# Editing a minibinder against Arabidopsis FAD synthetase 1

A bulky loop tryptophan marked the binding site on the target, chloroplastic FAD synthetase 1 (RIBF1) from Arabidopsis thaliana. The site also held several phenylalanines and basic side chains. All structures and binding outcomes here were computed predictions, not measurements.

Target sequence: AEGLSPVAGGIVALGKFDALHIGHRELAIQAARIGTPYLLSFVGLAEVLGWKPRAPIVAKCDRKRVLSSWASYCGNIAPVEFEIEFASVRHLNPQQFVEKLSRELRVCGVVAGENYRFGYRASGDASELVRLCKDFGISAYIINSVMDKNQVSVNTEEEDSKSKERGQVSSTRVRHALAAGDVRYVTELLGRPHRVISRTRTQDLTSKRGRISLQTSSLLNLPPGNGVYKACSLIVGDKHPISCKVIVDTSNLYIETEEERFHNSDESQEFQLLGIEFG

Starting binder, 81 residues: SPELRDLVQEYMELAEELRKLAKETGDELLKQAAEKISEAIDLLTRAYEIDGGDWELLDLVFEAEQLLDEAKRLIEQAVKT

Modelled complex:
């Protein structure tokens, strides 16, 4: 069962917040205009399906940092993420889900994108969300999709560039841009540089011949595709970022910096978190 | 996920084998099974590509599983006849 409702009286953004991209940020901004902003996330879908979980776009341990960075857009109130086990709601029809939001979680309002689907068999849409919320006495606000304003065509041929449509910002676009190694485009979609987190053995932080070598299995979230990334930053603890080059291949990630004295690996902990920003 | 991609590839190969056997034997049940598997593949591919919520993905997978169950029953029936 769910515990006490920390979202009571709040305005809850509904959606799948895996990337925390600029479309997700817009939902939080709109929630903050109305009241106390929360993001409602479901967890445990892979367990329900019996699948191996995907590598996340944003490392779990890095989500609070990203959300805190949205405070300046949200009236100096960083949105708070509230998680619900998907197994506990997967069978609810749309009315039952809105009833849960109103009666159990006691939210004052919701914000959702225009393509939002919910409830058993995905049977509820945005217009039904509005109708049901009215029936249960909570406000509902439907937000237009954030469009990718980049005019560059993905098929980079000539330009007859008539009305080439870019479509909406999405987590799928983020994953595809990452796989292609297009970190500038990823930055545009996310509204921030992509940060990869590694849980690194302290002994591996010692540079050998100007290179730190990490296994891709130590990464907590999705790296960009194989390639060489020249404009990166290495973040070790609370220290200032260190400029670096990163080489990504299938099994390893190599970090090259000209200043080999940037880490002091003699902490008492066996592992440390290392941040790598691309772009 | 990597597991989903491998599963889709396996079903694609099965559907192609069923189509070949259906042409060789004239077996309508095997033809129908291949069609069900192909439809399930389309749904699973959409589930992998969709940027929708958890209920949407679960629904697509549920529909694909129903089609695969139907295909299994058609194959079993064809073998008995």

Initially, binder L4, I57's predecessor aside, was one of several residues on target W51, along with binder L57 and V61. On the binder's third helix, W55 lay among target F42, F86, F97 and F118, D54 paired with target K16, and D59 and E63 paired with target R121. Every edit was made to the binder, starting from the working design, meaning the best so far.

## Variant 1

L to W at position 58 and E to M at position 65 made the binder less sticky in the prediction, and were dropped. The tryptophan kept leucine's contacts with target F86 and R90 and added L45, V48 and L49, while position 65 made no lasting contact. However, binder W55 lost its hydrogen bond to the target R90 backbone, and binder E63 its salt bridge. The larger ring may have displaced the third helix.

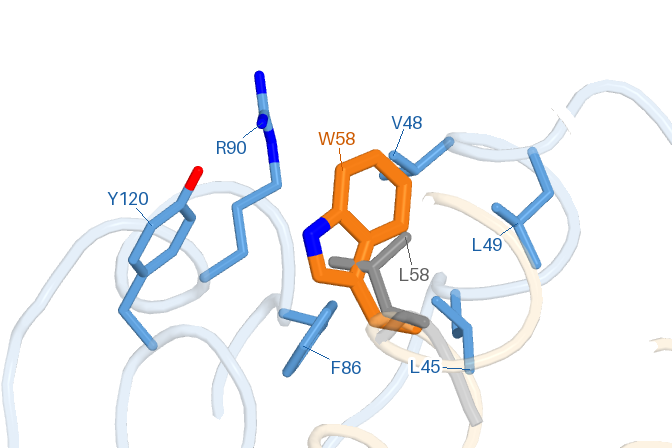
L to W at position 58 beside target L45, V48, L49, F86 and R90, with the old side chain gray, the new orange and the target blue. The close-ups each come from a single predicted structure, whose polar contacts are dashed; the text counts only contacts that most of the models share.

## Variant 2

With R to Y at position 5 and E to M at position 65, the predicted grip loosened, so neither was kept. Neither position engaged the target, suggesting an indirect effect: binder E56 left target A122, and binder E63 again lost target R121.

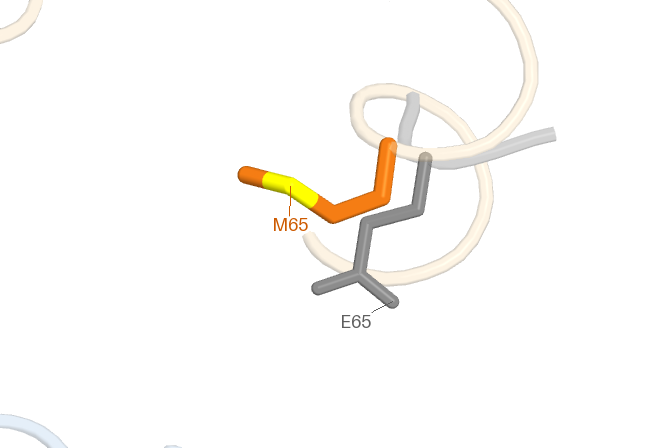
E to M at position 65, with no target residue near enough to draw.

## Variant 3

For D to Q at position 59 with E to M at position 65, predicted binding strength shrank sharply, and the pair was discarded. The binder could no longer be placed reliably. Earlier variants with M65 had stayed docked, so suspicion fell on removing the charge that paired with target R121, although that edit was not tested alone.

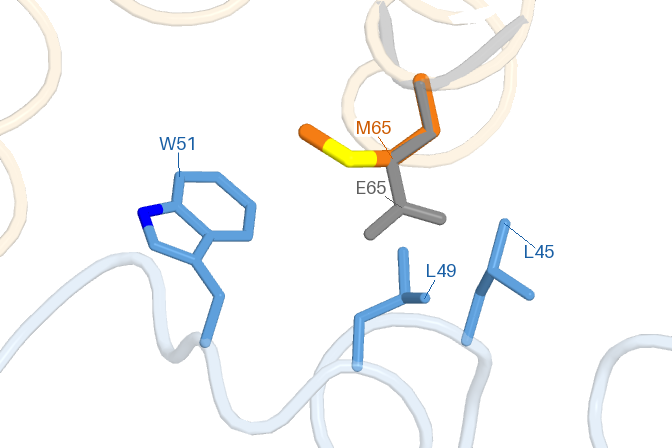
E to M at position 65 near target L45, L49 and W51, with the old binder laid onto the new pose.

## Variant 4

F to M at position 62 with E to M at position 65 was a slight predicted improvement, and became the working design. The phenylalanine had rested on target R121, whereas neither methionine held a contact. Binder E63 lost its salt bridge, but binder E49 gained a hydrogen bond to target H176, which perhaps compensated.

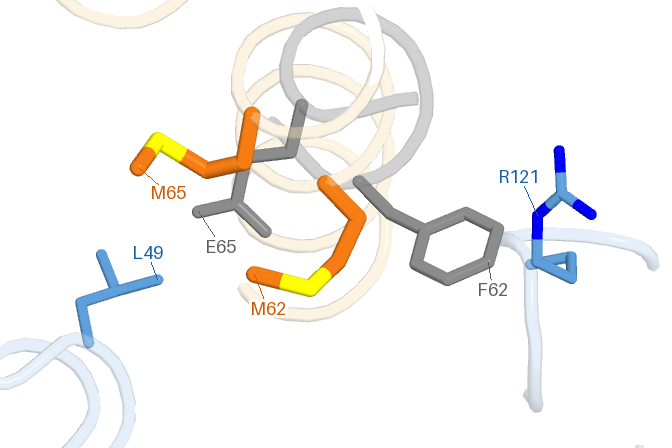
F to M at position 62 and E to M at position 65, with target L49 and R121.

## Variant 5

G to S at position 53 and M to F at position 62 left the modelled binder about as sticky, and were not retained. The loop serine hydrogen-bonded to the target R117 backbone and the phenylalanine returned to target R121, while binder D54 left target F42. Gains and losses may have cancelled.

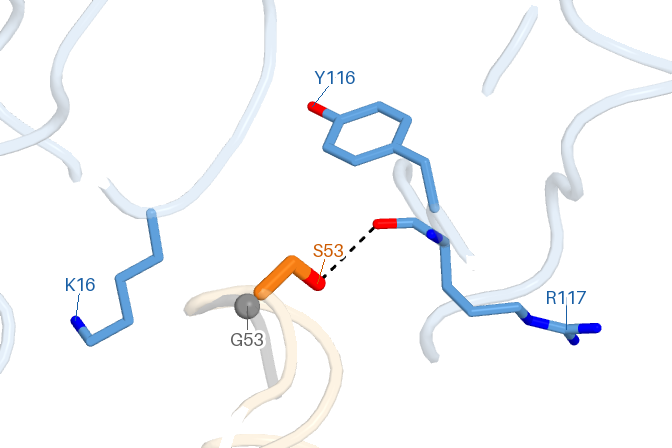
G to S at position 53, with target K16, Y116 and R117.

## Variant 6

With S to K at position 1, K to L at position 36 and L to I at position 57, the predicted grip tightened, and all three were carried forward. The first residue shifted from target W51 and K52 to G50 and W51. Position 57 stayed on target L45, and position 36 stayed off the interface. These small changes did not explain the gain.

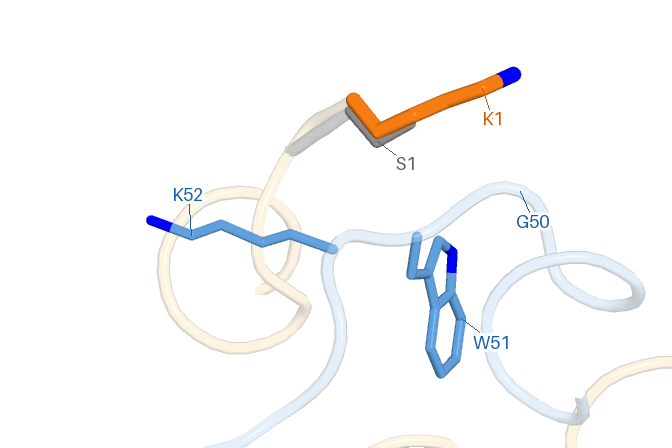
S to K at position 1, with target G50, W51 and K52.

## Variant 7

After E to Q at position 63, computed binding strength persisted, and the working design stood. This glutamate no longer had a steady partner, nor did the glutamine, so its charge appeared dispensable.

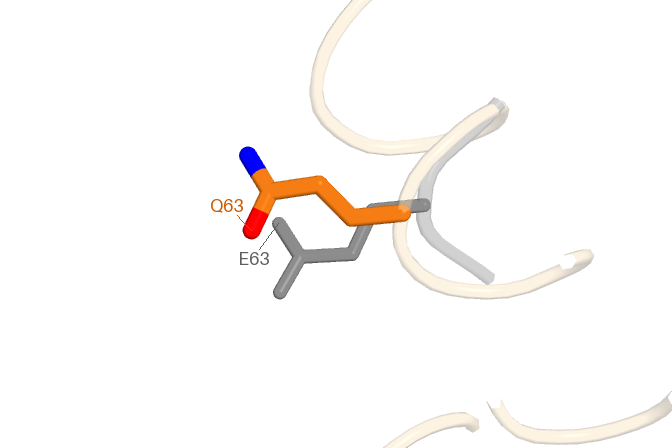
E to Q at position 63, with no target residue within drawing range.

## Variant 8

K to R at position 1 with D to Q at position 42 brought no clear predicted change, and was set aside. The arginine hydrogen-bonded to the target A46 backbone and lay against target E47 and W51; position 42 remained free. Possibly offsetting this, binder L44 left target W51 and binder W55 lost a hydrogen bond to target V89.

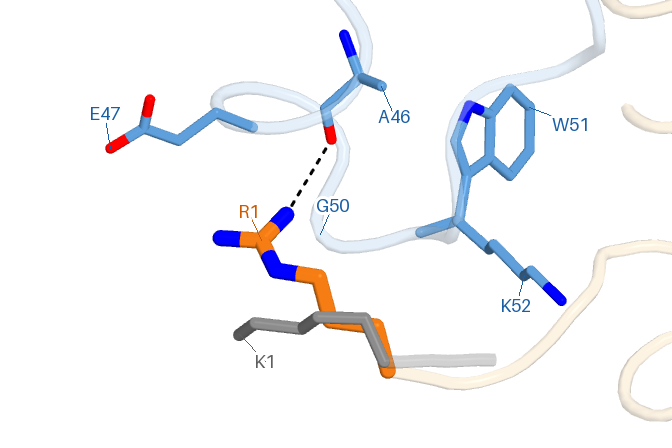
K to R at position 1, with target A46, E47 and W51.

## Variant 9

L to V at position 4 and W to L at position 55 made the binder far less sticky in the prediction, and were rejected. No reliable docking remained. Binder L4 had touched only target W51, whereas binder W55 had filled the phenylalanine-lined pocket and hydrogen-bonded to the backbone of target V89 and R90. Leucine has neither the indole's breadth nor its NH donor, making that the likelier cause, though the edits were not separated.

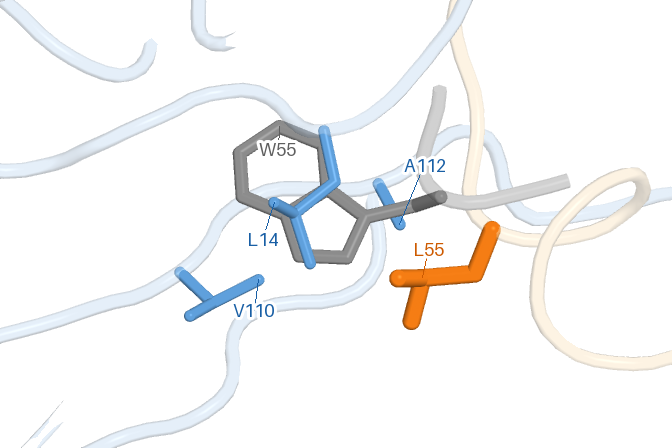
W to L at position 55 near target L14, V110 and A112, with the old binder laid onto the new pose.

## Variant 10

With E to S at position 3, D to E at position 6 and V to A at position 61, the expected grip neither tightened nor loosened, and none was kept. Binder S3 and E6 only grazed target K52. The alanine lost target L49 but still met target W51, which apparently sufficed.

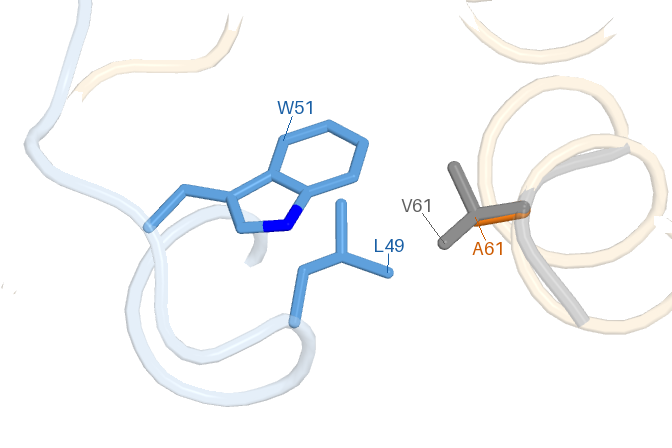
V to A at position 61, with target L49 and W51.

## Variant 11

For G to T at position 53, predicted binding strength grew slightly, and the edit joined the working design. Glycine had merely brushed target K16. Threonine hydrogen-bonded to the target R117 backbone, as serine had, and also leaned on target Y116. Its extra methyl may have mattered, although serine was only tried alongside another edit.

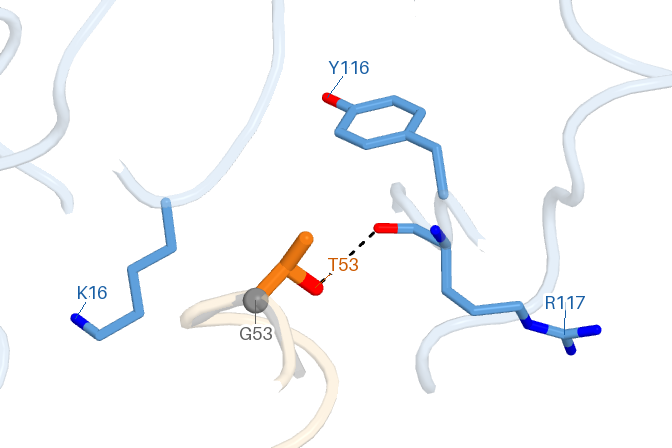
G to T at position 53, with target K16, Y116 and R117.

## Variant 12

K to R at position 1, alone, was predicted to match the working design, and was not adopted. Both side chains lay against target G50 and W51. Arginine added a hydrogen bond to the latter's backbone, probably worth little at a mobile chain end.

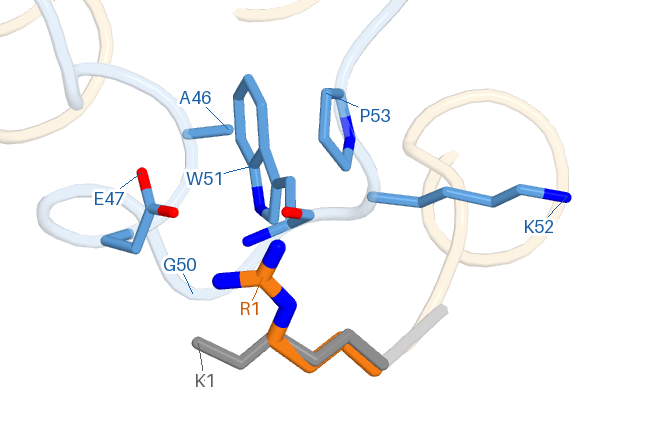
K to R at position 1, with target G50, W51, K52 and P53.

## Variant 13

K to R at position 1 and E to D at position 3 left predicted stickiness about the same, so both were dropped. Arginine preserved the lysine's contacts. The shorter aspartate lost the salt bridge to target K52, suggesting that this pairing contributed little.

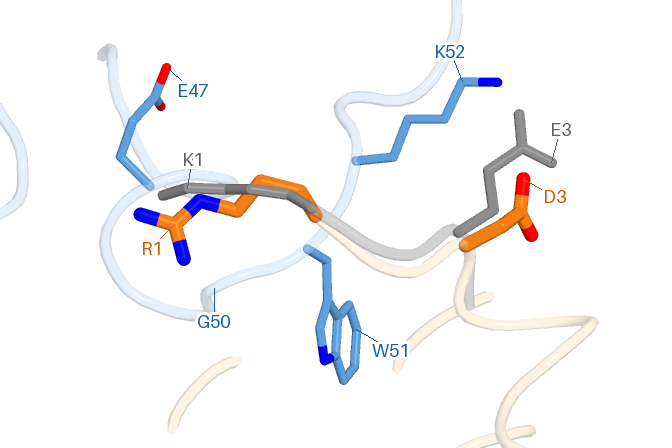
K to R at position 1 and E to D at position 3, with target E47, G50, W51 and K52.

## Variant 14

With K to R at position 1, T to L at position 45 and Q to E at position 66, the modelled grip tightened slightly, giving a new working design. Arginine added contact with target K52, binder L45 stayed off the interface, and binder W55 reached target Y120. Position 66, previously unengaged, formed a salt bridge with target R121. Since arginine alone had been neutral, that bridge was a plausible but unproven contributor.

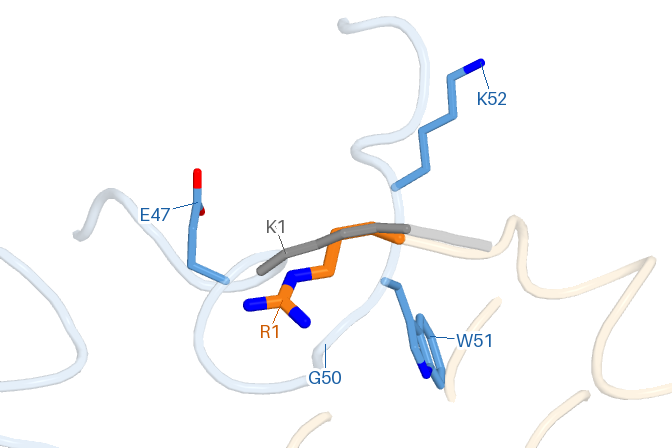
K to R at position 1, with target E47, G50, W51 and K52.

## Variant 15

For L to M at position 44 with M to W at position 62, computed binding strength shrank slightly, and neither was retained. Position 44 largely withdrew from target W51. Binder M62 had by now settled against target Y120 and R121, but tryptophan only skimmed target R90, and binder E66 lost its salt bridge. Either replacement may have fitted less snugly.

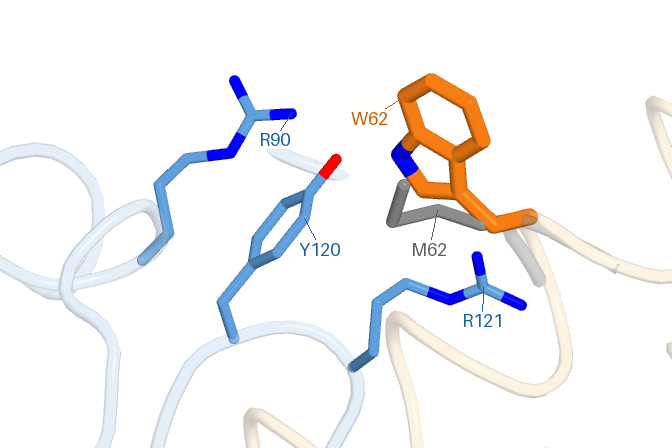
M to W at position 62, with target R90, Y120 and R121.

## Variant 16

E to D at position 3 with Q to E at position 9 came out level in the prediction, and the working design stood. Position 9 had no partner either way, and aspartate again gave up the bridge to target K52 without evident cost.

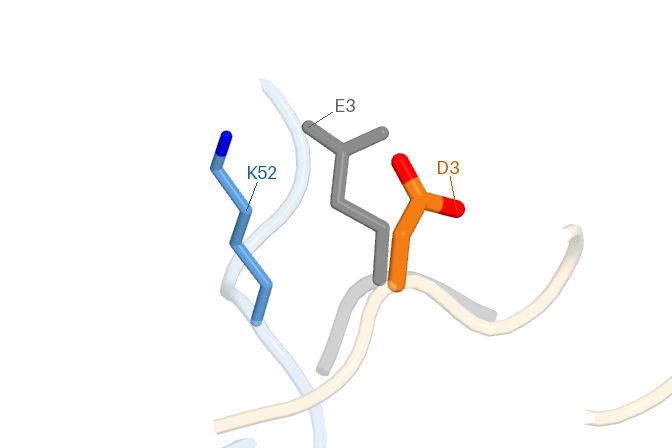
E to D at position 3, with target K52.

## Variant 17

E to S at position 3 left the modelled binder no more or less sticky, and was not kept. This single edit removed both the charge and the bridge to target K52. Such pairs often add little in water, though a new one between binder R1 and target E47 may have compensated.

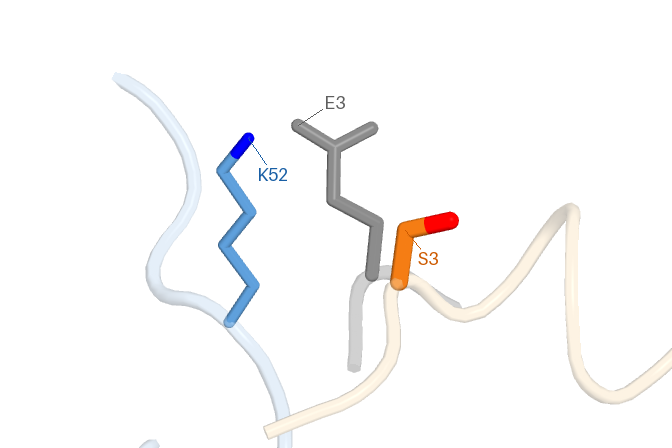
E to S at position 3, with target K52.

## Variant 18

With E to Q at position 63, the predicted grip held steady, and the glutamate stayed. Both residues only grazed target R121, which binder D59 and E66 already engaged, so a third acid seemed unnecessary.

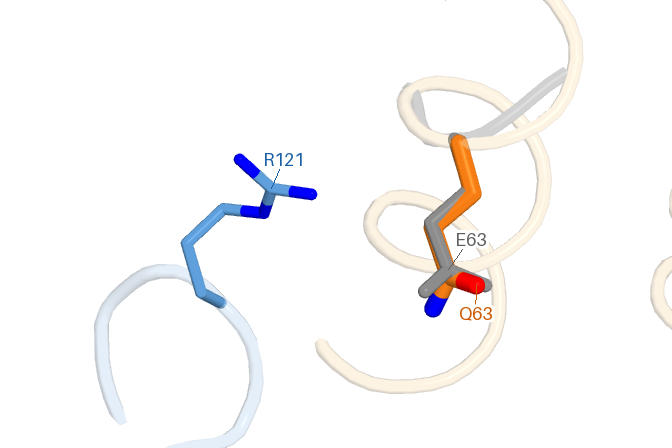
E to Q at position 63, with target R121.

## Variant 19

After Q to R at position 32, E to Q at position 63 and K to M at position 72, expected binding strength persisted, and none was adopted. Positions 32 and 72 made no lasting contact and position 63 remained marginal, consistent with that outcome.

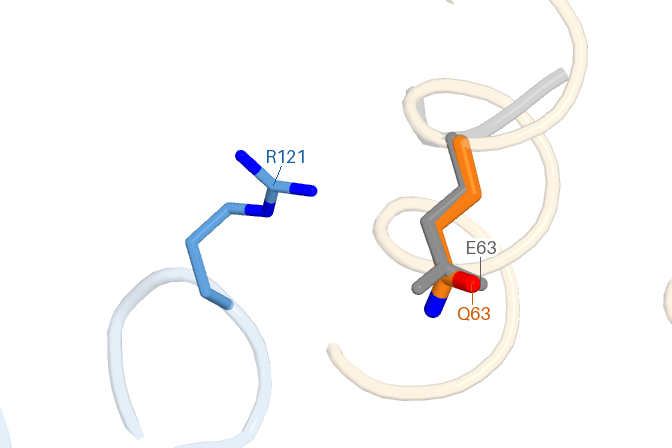
E to Q at position 63, beside target R121.

## The final design and what the target wanted

Variant 14 was the best overall, with a confidently modelled interface and far better predicted binding than the start. It had acquired R1, L36, L45, T53, I57, M62, M65 and E66.

Final binder: RPELRDLVQEYMELAEELRKLAKETGDELLKQAAELISEAIDLLLRAYEIDGTDWEILDLVMEAMELLDEAKRLIEQAVKT

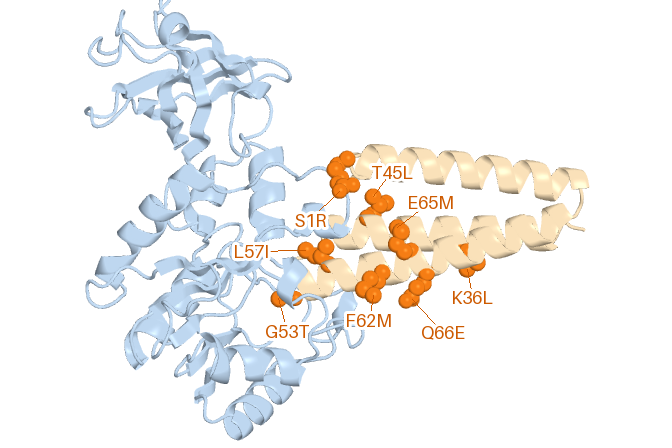
The final complex, with the target pale blue, the binder pale orange and side chains that differ from the start as orange spheres.

The predictions favored an interface built on the binder's third helix: tryptophan at position 55 in the target's aromatic pocket, an acid at 54 beside target K16, and acids at 59 and 66 around target R121. Moderate hydrophobic side chains suited binder positions 57, 58 and 62, while binder L4, L44 and V61 covered target W51. Threonine at binder position 53, offering both a hydroxyl and a methyl, gave the only gain traced to a single edit, and it was slight.

The predictions argued most strongly against variants that shrank binder W55 or neutralized binder D59, and more mildly against those with tryptophan at 58 or 62, though each carried a second edit. They were largely indifferent to the charge at binder positions 3 and 63, and to lysine versus arginine at position 1.